User: A tyrosine sits on a helix at this site, with hydrophobic and charged residues around it. The target is a TrmB N-terminal domain-containing protein from the TACK group, possibly just one domain, and the binder is a nanobody.

Target: MAKAANIKRKIQEEELLQILKEKGPLTRTELMEITGVPRTTLYDKLVKLILKGKVRKVPVKGNGRGRPKVYYEVVS

Starting nanobody: QVQLQESGGGLVQAGGSLRLSCVASGRIDSYHLMVWFRQAPGKERKFVAAIDDDMTAYAESVKGRFTISRDNAKNTVHLQMNSLKPEDTAVYYCHSEDFLTRRAYWGKGTQVTVSS

Modelled complex:
């Protein structure tokens, strides 16, 4: 099986926004699982949506020493 | 509450390097997105790079040449700019977004001029 054929799935900002509208709030990991898009490509699109005011990053304090969970959601 | 001050701009030859700094007067923590924007004369302000607790992001035009970094102990964000081109000429603005309070802050900007 050729890994190179599957390395870079691209996603449009509008497609990502629609996924968050239908299934959000979602973590970055959940977004990666749903979309198949690499983490860095997803973050590039999420930052643009955040800066446009269409999406917000919502940190949720976790228990103990772990990194807080962060969700992404559509701004209503 | 948060005041941002950029420094490190100046005149540089094409192919050269500059390092910008943005010092925050208030607390910058894991709930802040720190962003560099730039605005060339007569053009709209454009995204350059962003950093938060989790990851970094870059505009396609600067990937591989610019590196954003953060020093939380000093409340400072840096932009290392290598292989500069005349097209990078702009006023560079530091921007902060607080995910908890939803407040946003802008610096006054620092001029970068890249001559050919």
């Amino acid at each position: 099986m050729a890994k190179a054929a599957n390395i870079k799935r691209k996603i449009q900002e509008e497609e990502l926004l629609q996924i968050l509208k239908e299934k959000g709030p979602l973590t970055r990991t959940e977004l990666m699982e749903i979309t198949g898009v690499p983490r860095t490509t997803l973050y590039d699109k999420l930052v643009k949506l955040i800066l446009k005011g269409k999406v917000r990053k919502v940190p949720v304090k976790g228990n103990g020493r772990g990194r807080p969970k962060v969700y992404y959601e559509v701004v209503s | 509450q948060v005041q941002l001050q950029e420094s490190g701009g100046g005149l540089v030859q094409a192919g050269g390097s500059l390092r910008l700094s943005c010092v925050a007067s208030g607390r910058i923590d894991s709930y802040h997105l720190m962003v560099w924007f730039r605005q060339a004369p007569g053009k709209e302000r454009k995204f350059v790079a962003a950093i938060d607790d989790d990851m970094t992001a870059y505009a396609e035009s600067v990937k591989g040449r610019f590196t954003i970094s953060r020093d939380n102990a000093k409340n400072t964000v840096h932009l290392q700019m290598n292989s500069l081109k005349p097209e990078d000429t702009a006023v560079y603005y530091c921007h902060s977004e607080d995910f908890l309070t939803r407040r946003a802050y802008w610096g006054k900007g620092t001029q970068v001029t890249v001559s050919s």

How do they meet?

Model: The structures and binding outcomes here are all computed, and none has been measured. Numbering runs sequentially along each chain. The tyrosine is target Y43, which lies against the binder's CDR2. Binder framework residues F37 and F47 cover the target's helical L51, while CDR3 reaches strand residues R56, K57 and P59. Each step modifies the template, meaning the best design so far.

User: Is D54->P in CDR2 harmful or helpful?

Model: Neither, the prediction suggests, so the template stays. Binder D54 forms a salt bridge with target R28, whereas proline has no lasting contact. That bridge seems dispensable in this version of the loop.

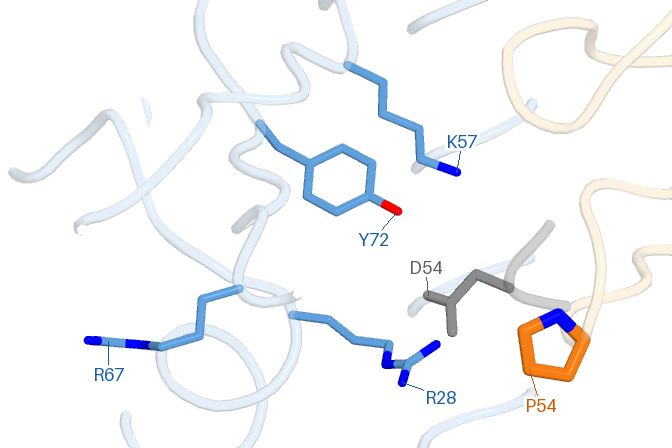
D54->P near target R28, K57, R67 and Y72, with the old side chain gray, the new one orange and target residues blue. Only one of the repeated predictions is pictured each time, with dashes for its possible hydrogen bonds; the text goes by what most predictions agree on, which may be fewer bonds.

User: Tell me if A57->S in CDR2, together with E97->Q in CDR3, compromises binding.

Model: It doesn't; predicted binding strengthens, and both substitutions enter the template. Alanine rests against target Y43 and V47, while serine touches Y43 and D44 and hydrogen-bonds to D44. Binder residue 97 only grazes target I50 and L51 either way, and binder L100 gains contact with target P59. The new hydroxyl may help, as may removing a charge near hydrophobic residues, but the pair leaves the credit unassigned.

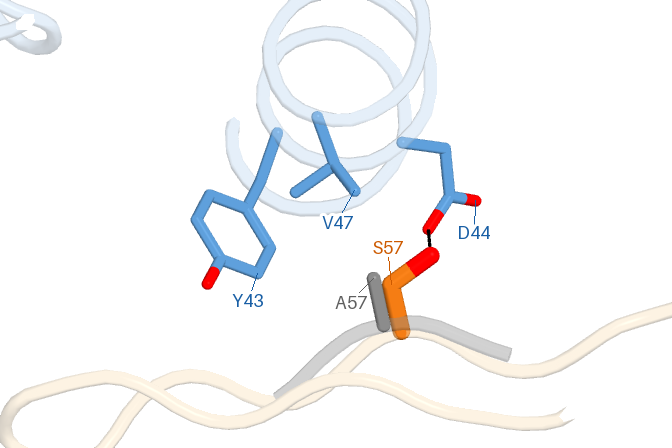
A57->S beside target Y43, D44 and V47.

User: If H95->Q in CDR3 were the only difference from the template, would binding remain the same?

Model: No, it is predicted to decrease, so histidine stays. Both side chains merely brush target L51, and the contacts don't explain the loss.

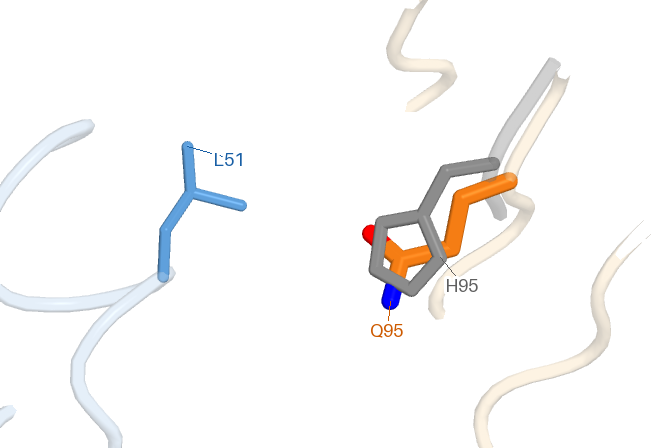
H95->Q near target L51.

User: If F99->L and R102->Y went into CDR3, would the complex be more or less stable?

Model: Less stable in the model, and neither is kept. Leucine lies against target K57 as phenylalanine does. Tyrosine keeps the arginine's contact with target R56 and removes a pairing of positive charges. Perhaps leucine covers the lysine's hydrocarbon stem less well than a ring, though this step can't separate the substitutions.

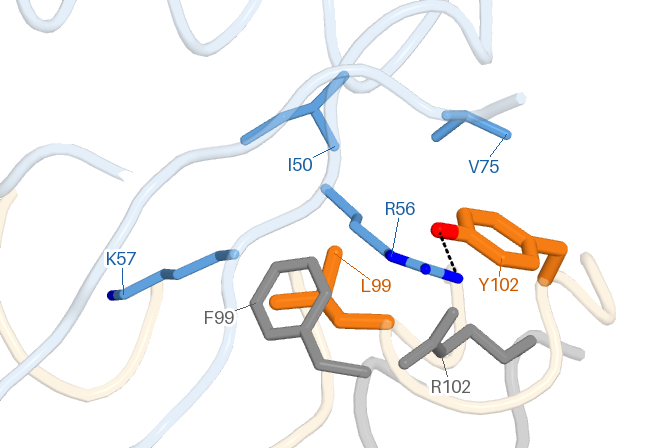
F99->L and R102->Y among target I50, R56, K57 and V75.

User: Does D52->G in CDR2 hurt or help?

Model: Neither, by the prediction, and aspartate remains. It packs against target Y43, hydrogen-bonds to it and makes a salt bridge with target K57. Glycine offers only a backbone hydrogen bond to Y43, which may be enough to compensate.

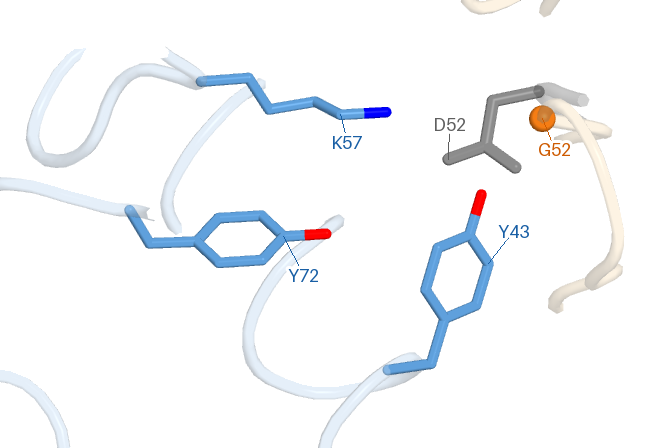
D52->G beside target Y43, K57 and Y72.

User: Tell me if M55->G in CDR2 compromises binding.

Model: It doesn't; modelled binding improves, and glycine joins the template. Methionine lies across target R28, T40 and Y43, while glycine hydrogen-bonds to Y43 through its backbone. Neighboring binder D54 also gains a backbone hydrogen bond to target R28, packing against Y43 and a salt bridge with K57. Removing the side chain probably lets the loop settle closer.

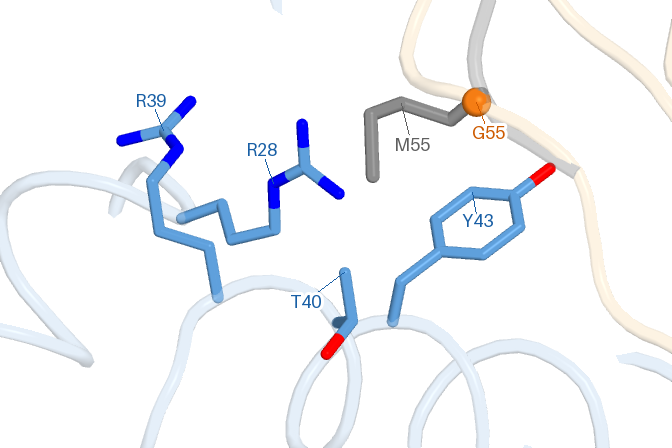
M55->G among target R28, R39, T40 and Y43.

User: With L33->R in CDR1 and L100->G in CDR3 as the only differences, would binding remain the same?

Model: No, it is expected to fall sharply, so both are dropped. In the template, binder L33 sits at the edge of target Y43, I50 and L51, and binder L100 rests on target P59. The variant can't be placed reliably, so its contacts are unknown. A charge beside that hydrophobic patch could be responsible, as could the loss of the CDR3 leucine.

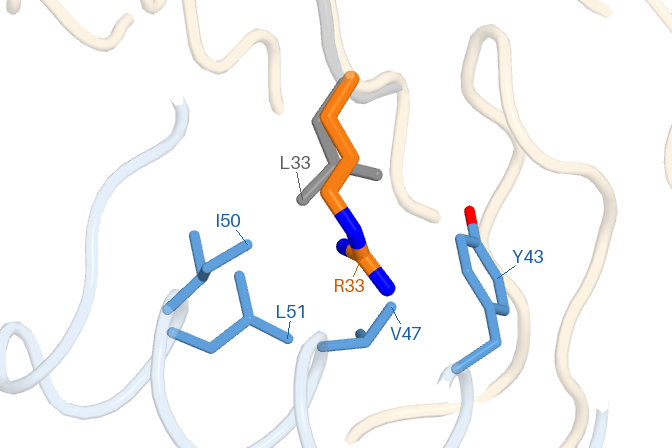
L33->R near target Y43, V47, I50 and L51, with the variant laid onto the earlier design's pose.

User: If R102->Q went into CDR3, would the complex be more or less stable?

Model: About equally stable, as computed, and the template is unchanged. Glutamine preserves the arginine's packing against target R56 and its hydrogen bond to the backbone of target K57, while binder Y31 picks up target P68. The like charges no longer meet, so their repulsion seems to cost little.

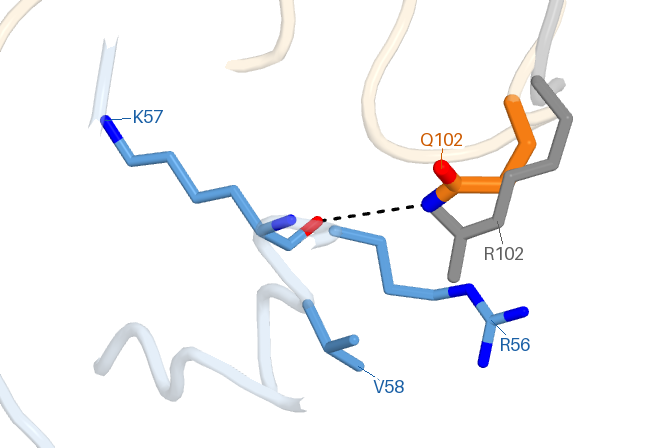
R102->Q beside target R56, K57 and V58.

User: Is R102->Q combined with T56->S in CDR2 harmful or helpful?

Model: Neither, apparently: predicted binding holds level, and the pair isn't adopted. Serine, like threonine, only skims target Y43 and D44, and glutamine behaves as before. Binder D54 loses its hydrogen bonds to target R28 and Y72 without an evident penalty.

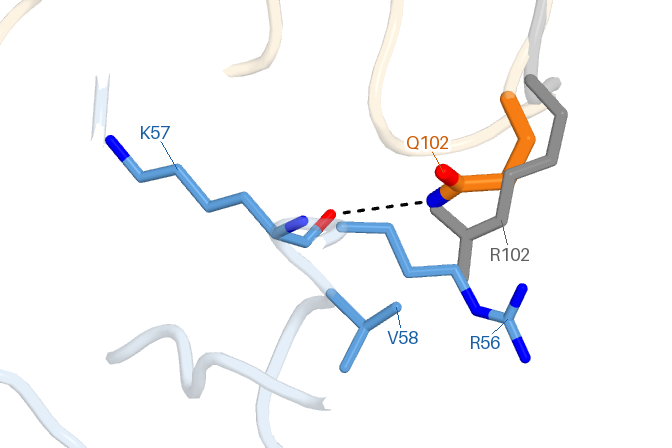
R102->Q, from the paired variant, beside target R56, K57 and V58.

User: Tell me if Q97->Y in CDR3 compromises binding.

Model: Yes, predicted binding is compromised, and glutamine stays. It hardly reaches target I50 and L51, whereas tyrosine presses against I50. Binder L33 gains contact with target L51 and binder F99 with I50, but binder R102 comes off target R56. The ring may displace CDR3 enough to outweigh the added packing.

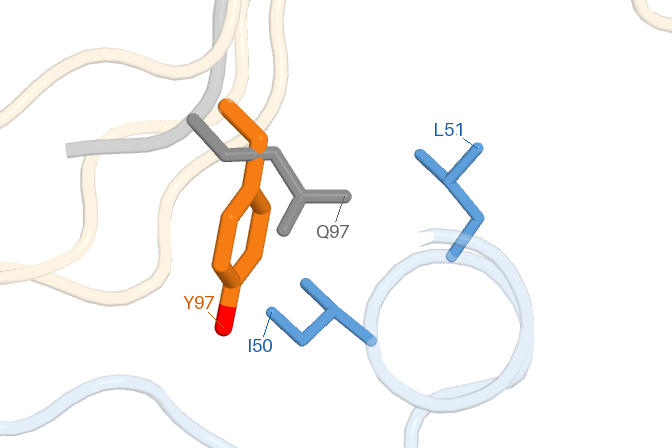
Q97->Y beside target I50 and L51.

User: If G55->P and R102->Y were the only differences, would binding remain the same?

Model: No, the model has it decreasing, and neither is retained. Proline touches target R28 and Y43 but gives up the glycine's backbone hydrogen bond to Y43, and binder D54 loses its backbone bond to R28. Tyrosine stays against target R56 without the arginine's bond to the K57 backbone. Proline's rigidity and missing backbone NH make it a plausible cause, though both sites lose something.

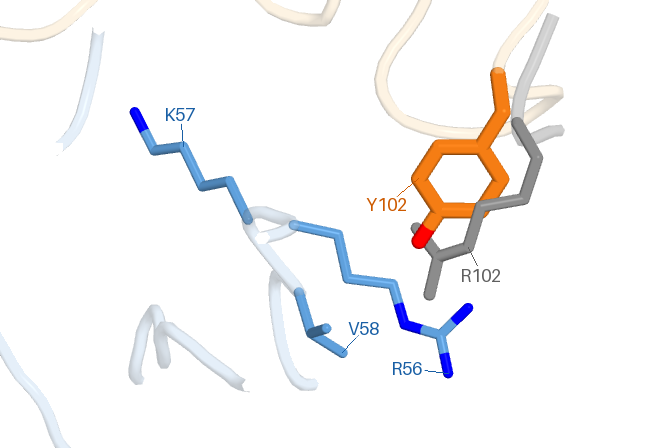
R102->Y, from the paired variant, near target R56, K57 and V58.

User: Would G55->V with L100->V make the complex more or less stable?

Model: Much less stable, by the prediction, so the template stands. Valine at 55 swaps the backbone bond to target Y43 for side-chain contact, and valine at 100 scarcely reaches target P59, which leucine covers. Binder D52 loses a hydrogen bond to Y43, while binder D54 loses its Y43 packing and its backbone bond to target R28. Binder K63 gains a salt bridge with target D44. A branched side chain may push CDR2 away, but the shortened CDR3 residue could contribute too.

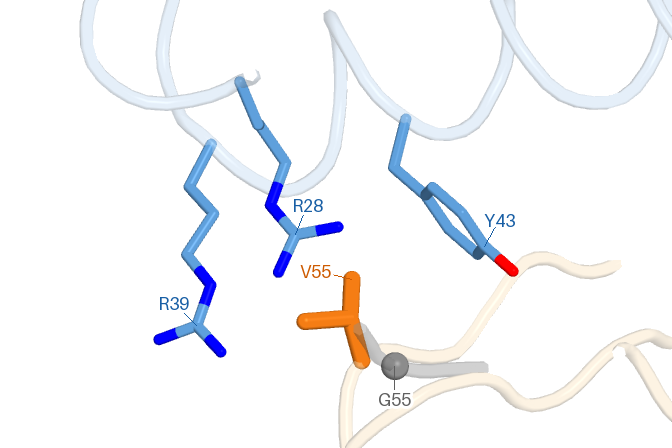
G55->V among target R28, R39 and Y43.

User: Is R102->Y alone harmful or helpful?

Model: Neither, as modelled, and arginine stays. Tyrosine keeps the contact with target R56, shedding both the charge repulsion and the bond to the K57 backbone. This points to G55->P as the liability in their pairing. It also casts suspicion on F99->L, although that pairing uses an earlier template.

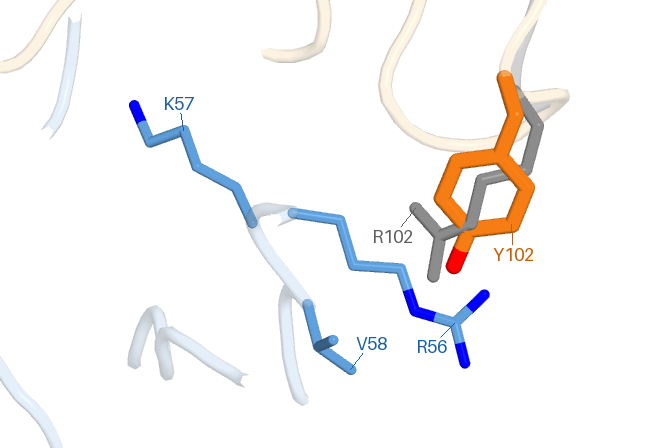
R102->Y alone beside target R56, K57 and V58.

User: Tell me if L33->V in CDR1 compromises binding.

Model: Yes, computed binding weakens, so leucine is retained. It lightly touches target Y43, I50 and L51, while valine just grazes target V47. Binder F37 loses target L51, and binder F47 gains target K48. Leucine's length may help seat the framework on the helix despite its faint contacts.

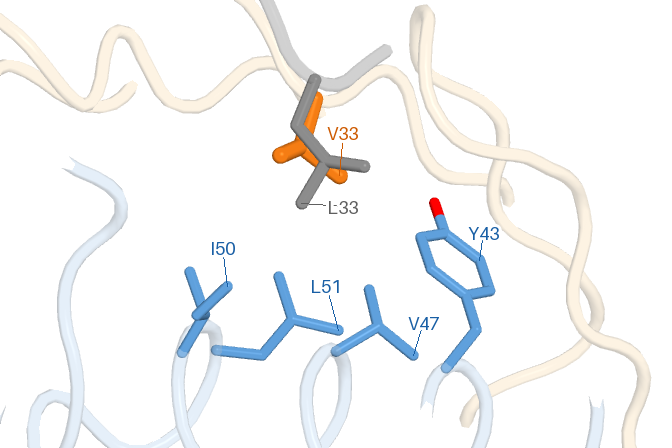
L33->V near target Y43, V47, I50 and L51.

User: If D52->R and G55->P were the only differences, would binding remain the same?

Model: No, a large drop is predicted, and both are discarded. The template's D52 and G55 hydrogen-bond to target Y43, and D52 pairs with target K57. The variant has no trustworthy docked position to compare. Proline is already suspect, and a bulky positive residue facing K57 could add to the damage.

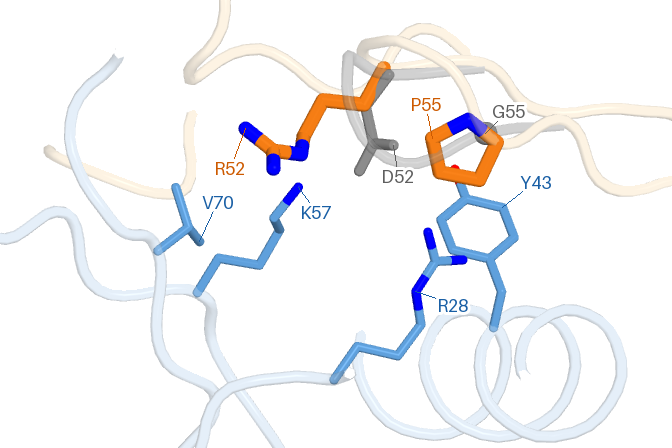
D52->R and G55->P near target R28, Y43, K57 and V70, with the variant laid onto the earlier design's pose.

User: If D54->E went into CDR2, would the complex be more or less stable?

Model: More stable in the prediction, and glutamate enters the template. It keeps the aspartate's backbone bond to target R28, packing against Y43 and hydrogen bond to Y72. Its salt bridge moves from target K57 to R28, and it also touches V70. Elsewhere, binder S30 and D53 gain backbone hydrogen bonds with target K57 and R67 respectively, and binder F99 meets target I50. Since proline is tolerated here in the starting loop, the gain probably reflects longer reach and better fit more than charge alone.

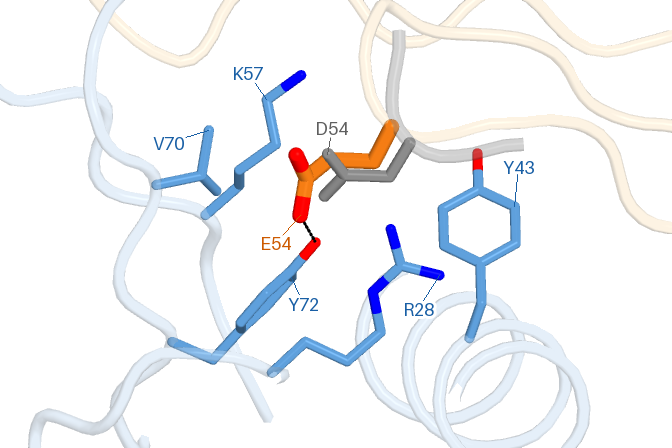
D54->E among target R28, Y43, K57, V70 and Y72.

User: Are Y31->F and H32->F in CDR1 harmful or helpful?

Model: Neither, going by the model, so they aren't carried forward. Phenylalanine at 31 keeps the tyrosine's contact with target P59, adds K57 and V70, and makes a backbone bond with K57 as binder S30 loses its own. Position 32 goes from grazing K57 to no consistent contact. Binder L33 gains target V47 and L51, and binder D53 pairs with K57, but these shifts seem to balance out.

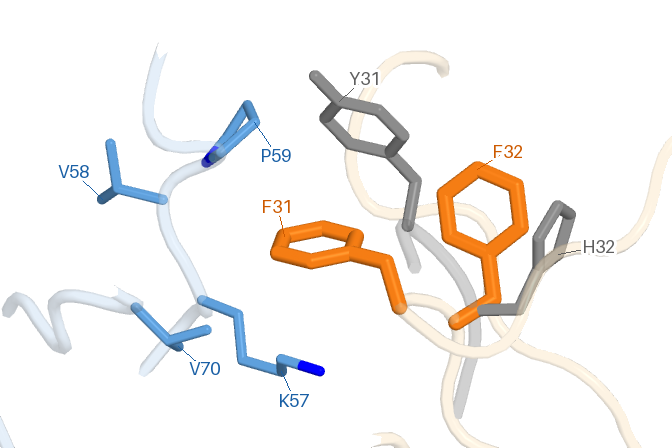
Y31->F and H32->F near target K57, V58, P59 and V70.

User: Tell me if Y31->M compromises binding.

Model: No, predicted binding is intact but no better, so tyrosine stays. Methionine also covers target P59, and adds packing and a backbone bond with target K57. Binder D53 gains a salt bridge to K57, while the backbone bonds from binder S30 to K57 and D53 to target R67 disappear. An aromatic ring seems optional here.

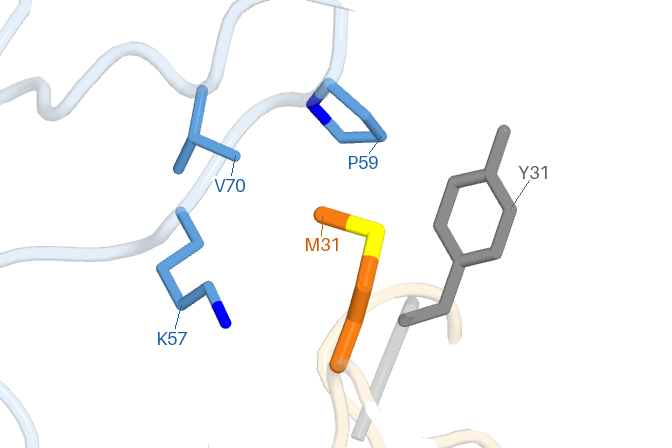
Y31->M beside target K57, P59 and V70.

User: Which design comes out best overall?

Model: The one carrying D54->E, M55->G, A57->S and E97->Q. Its predicted binding is far better than the starting nanobody's, and its interface is modelled with confidence.

Final nanobody: QVQLQESGGGLVQAGGSLRLSCVASGRIDSYHLMVWFRQAPGKERKFVAAIDDEGTSYAESVKGRFTISRDNAKNTVHLQMNSLKPEDTAVYYCHSQDFLTRRAYWGKGTQVTVSS

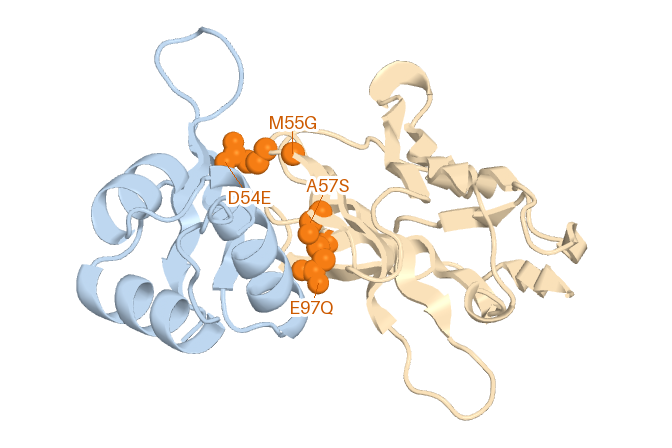
The whole final complex, with the target pale blue, the binder pale orange and side chains that differ from the start as orange spheres.

User: What does this target want from a binder?

Model: The predictions favor a CDR2 that fits closely around target Y43. That means glycine at binder 55, glutamate at 54 to reach target R28, V70 and Y72, and a small residue at 52, either aspartate or glycine. Serine at 57 bonds to target D44, though its benefit is only seen together with glutamine at 97.

Around target V47, I50 and L51, the favored design keeps hydrophobic L33, V35, F37 and F47, with H95 nearby. On the target's strand, binder F99 covers R56 and K57, and a sizeable, largely nonpolar residue at 31 covers P59. Binder 102 accepts arginine, glutamine or tyrosine.

The predictions argue against valine at 33, glutamine at 95, tyrosine at 97, and methionine or proline at 55. Arginine at 33 or 52, valine at 55, leucine at 99 and a shorter residue at 100 also look risky, though each appears only alongside another substitution.